Designing a nanobody against a RelE/ParE family toxin

The target was a bacterial toxin of the RelE/ParE family, from a type II toxin-antitoxin system, and the sequence used may be a single domain of it.

Target sequence: MTYSVSIKQSAAKAIDKLPREDRLRIITAIDQLKINPIAGSVLKGEFSGLRRIRIGSYRVVYEVQEQKLVVLVVRIGHRREVYR

Starting nanobody: QVQLQESGGGLVQPGGSLRLSCAASGFDPSYYYGRWYRQAPGEEREFVAFINWRDGSTNYADSVKGRFTISRDNGKNTLYLQMNSLKPEDTAVYFCVASKTFLNKSWGQGTQVTVSS

The two are predicted to dock like this:
């Protein structure tokens, strides 16, 4: 089964601010989640229920919604900023 | 619409224990996450505990690890928080939270826990 990807508006705005090369790498990594939605590491604490993938110094924080077959991207940002 | 009602709060001495319950009505099988938050007067709400009902995984705030246990019953729509070795800094209003997704959280009314000698 293949998941669809949905991107929260704030995450979409964050990716638009990135340099083109970084944006392309991140979009490619997000697209791969359609095939392997559990590729990211499970997050803890306040972000429990979410997963994260790493792209260089950037992080994509997302939720796997199994019953909808949706990957929802909730945050994209630099590792120093994205968990704030 | 899910409706949540906490119970089990009260006054307890330091070192004591309490068990909070959160009864859910209007809950359906699409709700997969349970959480507890707390709020002391004049402070922001603070994460306490999380449970993923589907895989049974749990997470806790560092301040409560080893003392608090979140659980959910097998046949009831009830979320629990077992609180052991209570400290004065645990004094707060405790809220249960149920959600279908990270973004779609439903909150209870809160129950007061007071830990004092």
């Amino acid at each position: 089964m293949t998941y669809s990807v949905s991107i929260k508006q704030s995450a979409a705005k964050a990716i638009d601010k990135l340099p083109r090369e970084d944006r392309l790498r991140i979009i490619t990594a997000i697209d791969q989640l359609k095939i392997n939605p559990i590729a990211g590491s499970v997050l803890k604490g306040e972000f429990s229920g979410l997963r994260r993938i790493r792209i260089g110094s950037y992080r994509v924080v997302y939720e796997v919604q199994e019953q909808k077959l949706v990957v929802l991207v909730v945050r994209i940002g630099h590792r120093r900023e994205v968990y704030r | 619409q899910v409706q949540l009602q906490e119970s089990g709060g009260g006054l307890v001495q330091p070192g004591g224990s309490l068990r909070l319950s959160c009864a859910a009505s209007g809950f359906d099988p699409s709700y997969y996450y349970g959480r507890w938050y707390r709020q002391a007067p004049g402070e922001e709400r603070e994460f306490v505990a999380f449970i993923n009902w589907r895989d049974g995984s749990t997470n806790y705030a560092d301040s409560v690890k080893g003392r608090f246990t979140i659980s959910r019953d097998n046949g009831k729509n009830t979320l629990y928080l077992q609180m052991n070795s209570l400290k004065p800094e645990d004094t707060a209003v405790y809220f249960c939270v149920a959600s279908k997704t990270f973004l779609n959280k439903s909150w209870g009314q809160g129950t007061q826990v007071t830990v004092s000698s």

The site on the target comprised a loop from Leu43 to Leu50, a strand from Glu63 to Gln65, a helical turn from Glu66 to Lys68, and Lys8 in another loop. Numbering runs sequentially along each chain rather than by an antibody scheme. All structures and binding outcomes here were computed, and none was measured. Each design was made from the best one so far, the baseline, and compared with it. Mutations are always in the nanobody, which began without a reliable modelled position on the toxin.

The first design carried Phe50Leu in CDR2, where no contacts could yet be assigned. Per the model, this probably impaired recognition of the target. The variant had no dependable placement either, so contacts could not explain the difference, and the starting sequence remained the baseline.

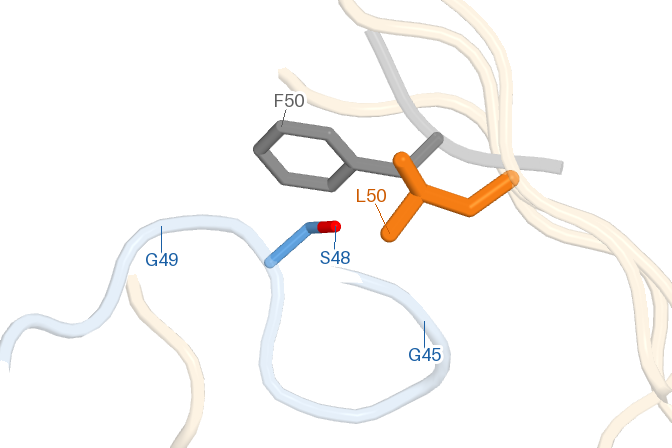
Phe50Leu near target Gly45, Ser48 and Gly49, with the old side chain gray, the new one orange and target residues blue. Dashes in these pictures mark polar contacts in a single prediction; the discussion ignores those that don't recur across predictions.

The second design introduced Tyr32Ser in CDR1, again at a residue with no assignable contacts. The predicted interaction strengthened greatly, and this became the baseline. The nanobody now had a defined position against the target's loop and strand, although Ser32 itself made no lasting contact. The benefit was presumably indirect, perhaps because a smaller side chain let CDR1 settle differently.

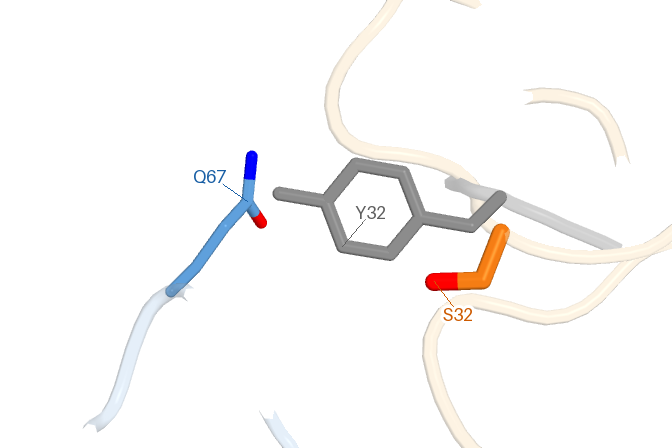
Tyr32Ser with target Gln67.

The third design was Tyr33Arg/Phe102Tyr. In CDR1, Tyr33 had rested on target Gly49 and hydrogen-bonded to its backbone and to target Glu63. In CDR3, Phe102 had lain against target Phe47 and Leu50, with a backbone hydrogen bond to Glu63. There was reason to expect much weaker binding from this pair, and no reliable complex emerged. Arginine might seem a natural partner for glutamate, but it lacks tyrosine's ring, while the new hydroxyl at 102 brought polarity to a hydrophobic contact. Either could have been responsible.

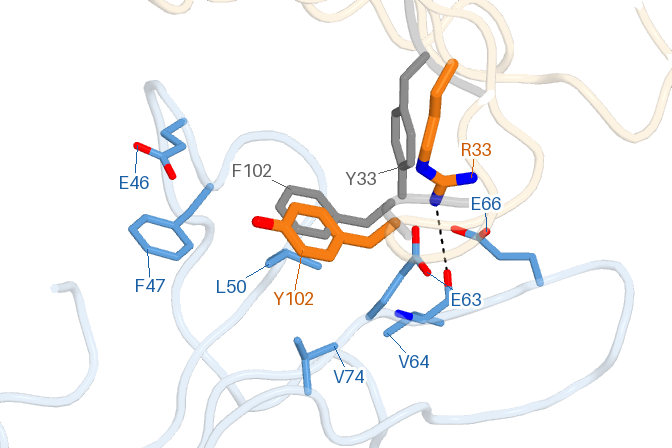
Tyr33Arg/Phe102Tyr with target Glu46, Phe47, Leu50, Glu63, Val64, Glu66 and Val74.

The fourth design was Asn59Gln/Thr101Ser. Asn59, in CDR2, had touched target Lys44 and hydrogen-bonded to Ser48 and the Gly45 backbone, while Thr101, in CDR3, had leaned on target Gln65. With both mutations in the baseline, predicted binding fell sharply and the placement became uncertain. Both are conservative, but a longer amide can overshoot its partners, and serine lacks threonine's methyl group for packing.

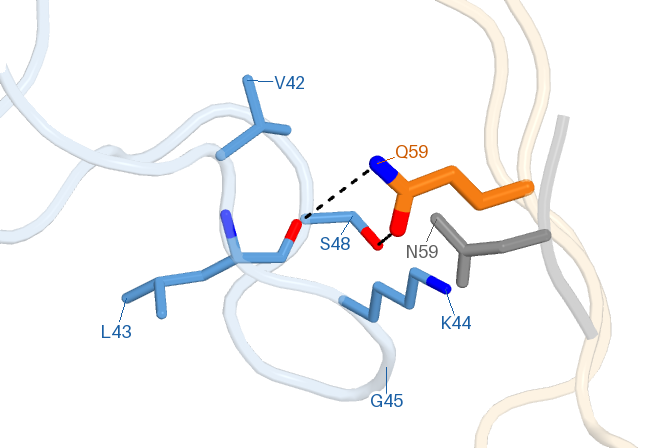
Asn59Gln with target Val42, Leu43, Lys44, Gly45 and Ser48.

The fifth design, Tyr33Ser/Phe50Ser, replaced the tyrosine bridging target Gly49 and Glu63 and the phenylalanine covering target Ser48 and Gly49. Per the model, recognition was probably severely impaired, with no trustworthy arrangement left. Glycine has no side chain and leaves backbone exposed for a flat ring to cover, a job that serines were likely too small to do.

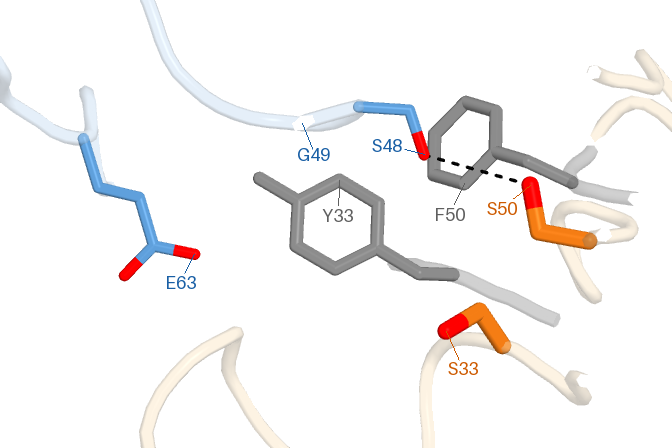
Tyr33Ser/Phe50Ser with target Ser48, Gly49 and Glu63.

The sixth design placed Pro29Leu in CDR1, where proline had only grazed target Gln67. Once it was introduced, the modelled interaction weakened. Leu29 found no stable partner. Nanobody Arg54 exchanged a hydrogen bond to target Gln67 for a salt bridge to Glu66, and Tyr33 lost its hydrogen bonds to target Gly49 and Glu63. Proline restricts the backbone, so it may have been holding CDR1 in a useful shape.

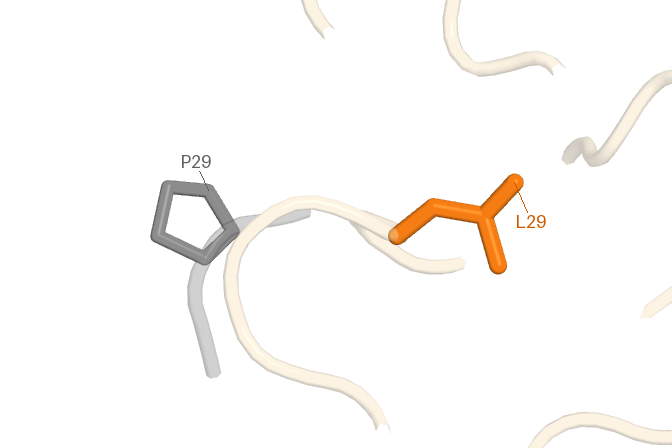
Pro29Leu, with the earlier nanobody laid onto the new pose and no target residue near enough to draw.

The seventh design, Tyr33Thr/Thr101Arg, altered the tyrosine's contacts with target Gly49 and Glu63 and the threonine's contact with target Gln65. Binding was expected to be far weaker, and the nanobody could not be positioned with confidence. Threonine probably could not span the distance that tyrosine had, and arginine may have crowded the strand.

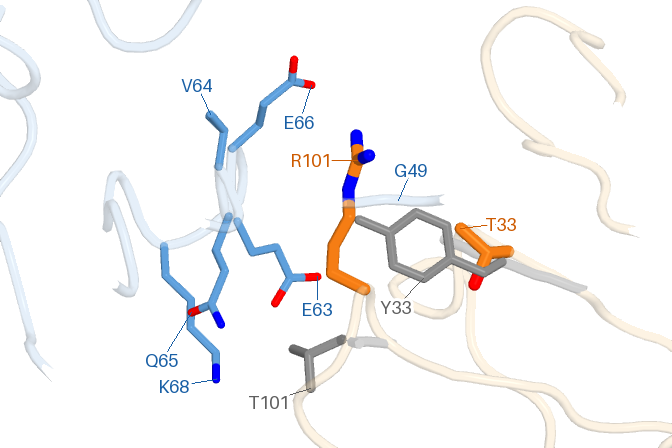
Tyr33Thr/Thr101Arg, laid onto the earlier pose, with target Gly49, Glu63, Val64, Gln65, Glu66 and Lys68.

The eighth design was Ser30Gln/Leu103Glu. Ser30, in CDR1, had brushed target Gln67, and Leu103, in CDR3, had been in marginal contact with target Lys8, Leu72 and Val74. Predicted binding improved, and both mutations entered the baseline. Gln30 still only brushed Gln67, whereas Glu103 lay against Lys8 and formed a salt bridge with it. Tyr33 gained packing against target Glu63, and Phe102 replaced the nanobody's own Phe47 against target Glu46. Trading a poorly used hydrophobic group for a complementary charge was the likeliest explanation, though Leu103Glu was never tested alone.

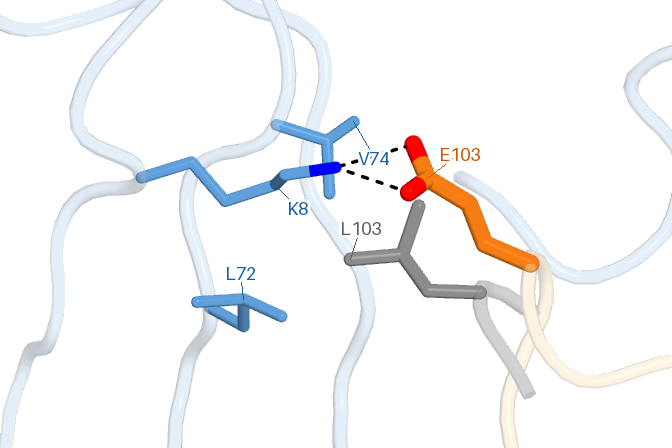
Leu103Glu with target Lys8, Leu72 and Val74.

The ninth design carried Lys100Ser/Lys105Arg in CDR3. Lys100 had just reached target Glu63, and Lys105 had no regular partner. Per the model, the pair probably enhanced recognition, and it too was carried forward. Ser100 made no persistent contact, Arg105 lightly touched target Glu46, and Phe102 no longer pressed on that glutamate. These small shifts did not clearly account for the gain.

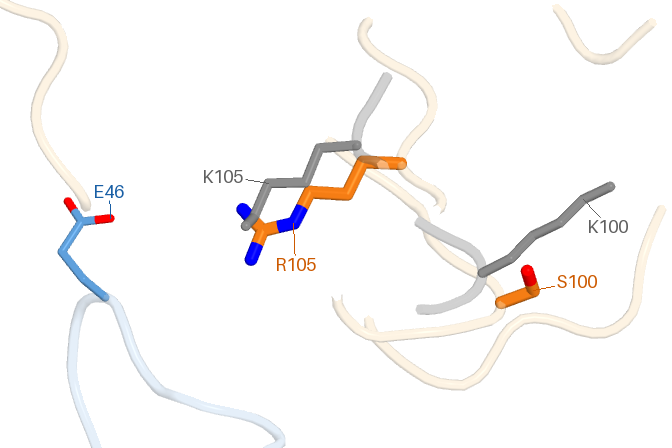
Lys100Ser/Lys105Arg with target Glu46.

The tenth design was Gln30Asn/Phe102Gly. Gln30 had been skimming target Gln67, while Phe102 now sat against target Phe47, Ser48 and Leu50 and kept its backbone bond to Glu63. The computed interaction weakened greatly and lost its defined geometry. Position 102 was the stronger suspect, since glycine removes the whole ring and also loosens the loop.

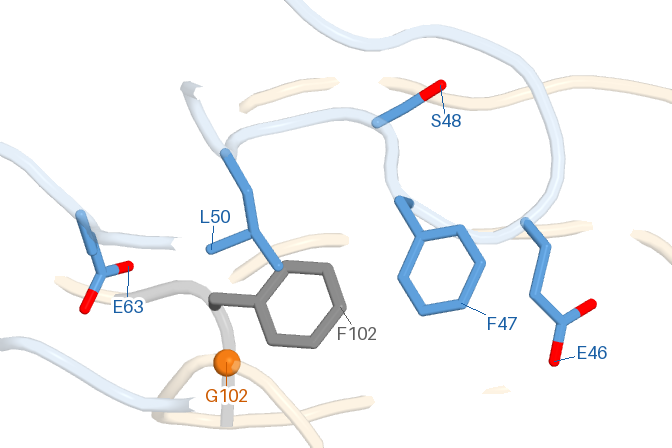
Phe102Gly with target Glu46, Phe47, Ser48, Leu50 and Glu63.

The eleventh design, Phe50Arg/Phe102Glu, replaced the ring over target Ser48 and Gly49 and the ring against target Phe47 and Leu50. There was reason to expect a steep drop in binding, and no credible complex remained. Burying charges costs them their water, and Glu102 would also have sat near the like charge of target Glu63.

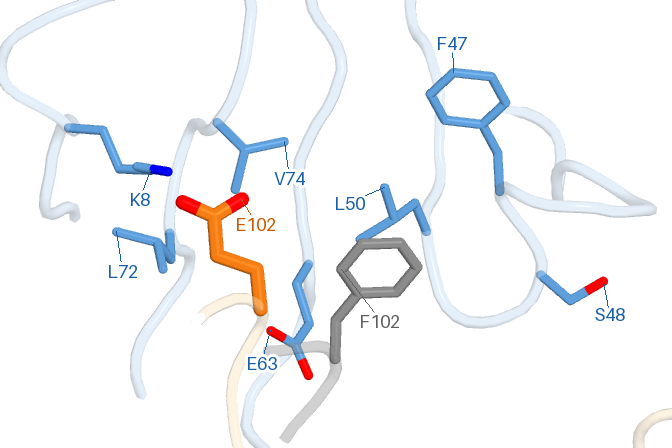
Phe102Glu, laid onto the earlier pose, with target Lys8, Phe47, Ser48, Leu50, Glu63, Leu72 and Val74.

The twelfth design repeated Tyr33Arg/Phe102Tyr on the newer baseline, where Tyr33 lay against target Gly49 and Glu63 and Phe102 against target Phe47, Ser48 and Leu50. Predicted binding was again greatly weakened, without a reliable placement. The gains made elsewhere apparently could not compensate for disturbing these positions.

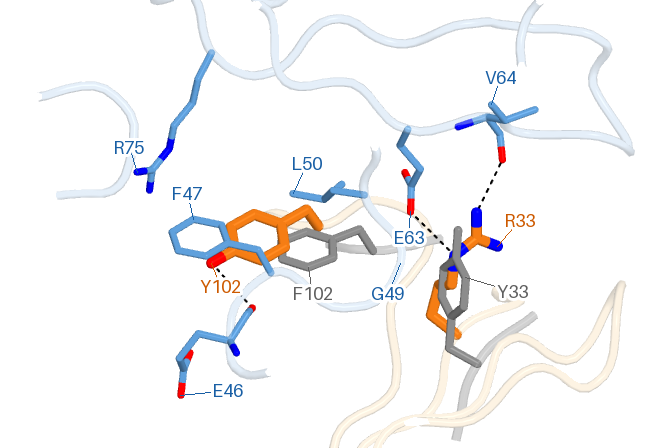
Tyr33Arg/Phe102Tyr with target Glu46, Phe47, Gly49, Leu50, Glu63, Val64 and Arg75.

The thirteenth design was Phe50Tyr/Asn59Asp, at the CDR2 residues that together met target Lys44, Gly45, Ser48 and Gly49. Per the model, recognition probably suffered badly. Tyr50 kept the ring's contacts, but Asp59, while still engaging Lys44 and Gly45, lost the hydrogen bond to Ser48. Framework Tyr37 let go of target Glu46, which nanobody Phe47 now touched, and Phe102 left target Ser48. Aspartate cannot donate hydrogen bonds as asparagine does, and the added hydroxyl may also have shifted the fit.

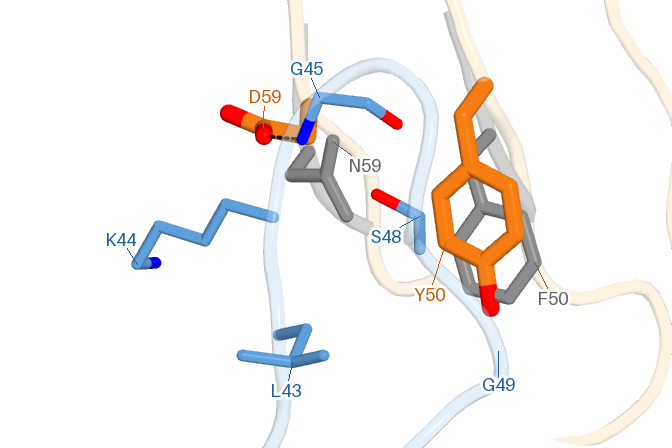
Phe50Tyr/Asn59Asp with target Leu43, Lys44, Gly45, Ser48 and Gly49.

The fourteenth design made the single mutation Phe50Met, at the ring covering target Ser48 and Gly49. The predicted interaction became much weaker, and the nanobody had no dependable position. Methionine is hydrophobic but flexible, which suggested that this surface needed the rigid, flat shape of phenylalanine.

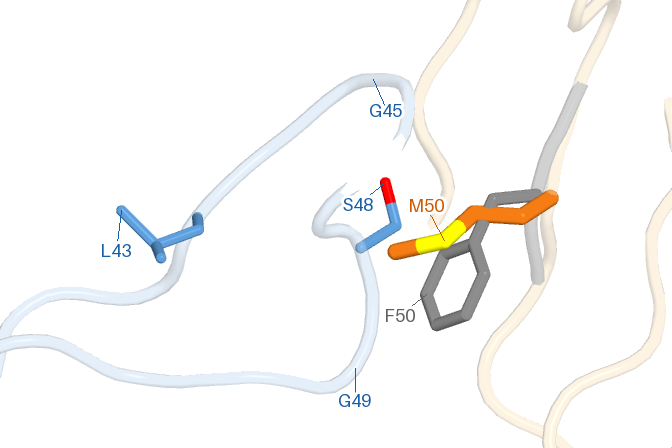
Phe50Met, laid onto the earlier pose, with target Leu43, Gly45, Ser48 and Gly49.

The fifteenth design, Gln30Ser/Ser32Tyr, restored the original CDR1. Gln30 had made glancing contact with target Gln67, and Ser32 had no steady partner. Binding was expected to be weaker. Ser30 still grazed Gln67, and Tyr32 lay against it and formed a hydrogen bond, but Tyr33 lost its packing on target Glu63. Tyr32 was thus compatible with a modelled complex here, yet its new contact may have come at its neighbour's expense.

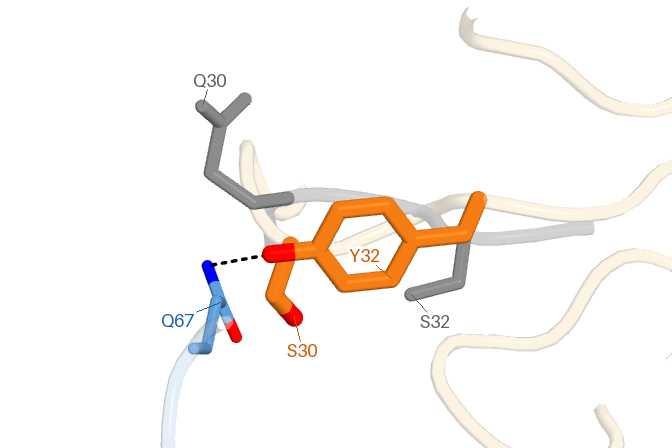
Gln30Ser/Ser32Tyr with target Gln67.

The sixteenth design carried Phe102Leu alone, at the residue nestled against target Phe47, Ser48 and Leu50. When it was introduced into the baseline, predicted binding dropped steeply and the arrangement became unreliable. Hydrophobicity alone seemed insufficient, probably because leucine offers less surface and no aromatic ring to meet the target's phenylalanine.

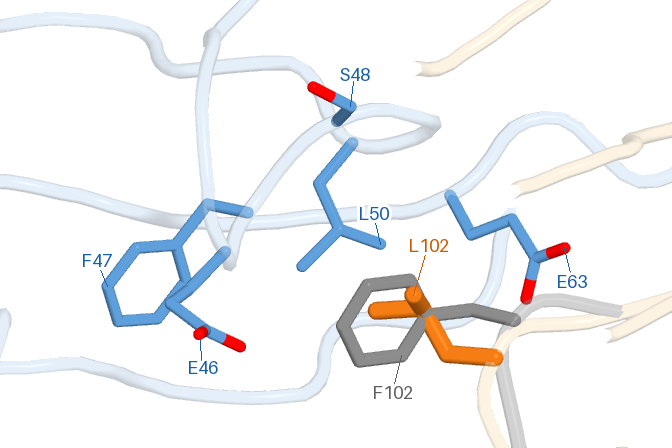
Phe102Leu, laid onto the earlier pose, with target Glu46, Phe47, Ser48, Leu50 and Glu63.

The seventeenth design, Phe102Tyr/Arg105Met, changed the same ring along with the arginine that lightly touched target Glu46. Per the model, recognition was probably greatly impaired. Tyr102 kept its contacts with target Phe47, Leu50 and Glu63 and added a hydrogen bond to the Glu46 backbone, but no longer lay on Ser48. Met105 had no lasting contact, and Tyr37 again gave way to nanobody Phe47 at target Glu46. The hydroxyl may have displaced the loop, although losing the arginine's charge could also have contributed.

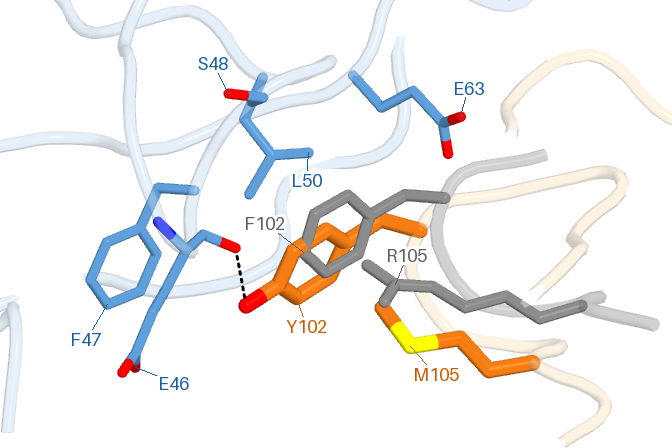
Phe102Tyr/Arg105Met with target Glu46, Phe47, Ser48, Leu50 and Glu63.

The best overall was the ninth design, carrying Ser30Gln/Tyr32Ser/Lys100Ser/Leu103Glu/Lys105Arg. Its predicted binding was far better than that of the starting nanobody, though its modelled interface was only moderately certain.

Final nanobody: QVQLQESGGGLVQPGGSLRLSCAASGFDPQYSYGRWYRQAPGEEREFVAFINWRDGSTNYADSVKGRFTISRDNGKNTLYLQMNSLKPEDTAVYFCVASSTFENRSWGQGTQVTVSS

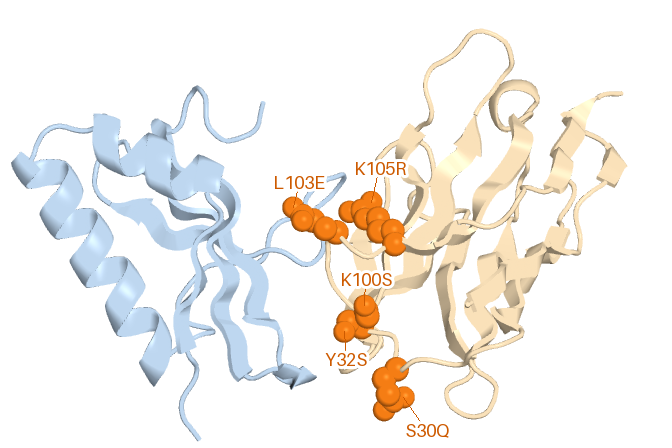
The final complex, with the target pale blue, the nanobody pale orange and side chains that differ from the start as orange spheres.

The predictions favored aromatic rings at the centre of this interface: Phe102 against target Phe47, Ser48 and Leu50, Phe50 over target Ser48 and Gly49, and Tyr33 between target Gly49 and Glu63. Single mutations supported both phenylalanines, whereas Tyr33 was only ever changed in pairs.

Around the rings, the favored design held the target's loop with hydrogen bonds from Asn59 to Gly45 and Ser48, from Arg35 to the Ser48 backbone, and from Tyr37 to Glu46. Nanobody Phe47 covered target Gly45, and Thr101 rested on target Gln65. Complementary charges completed the interface, with Glu103 at target Lys8 and Arg54 at target Glu66.

The predictions also favored proline at nanobody position 29 and a small residue at 32. They argued against shrinking or charging the central rings, against swapping the phenylalanines for aliphatic side chains, and, less directly, against adding hydroxyls to them or altering Asn59. A new hydrogen bond or salt bridge did not pay when established contacts were lost along with it.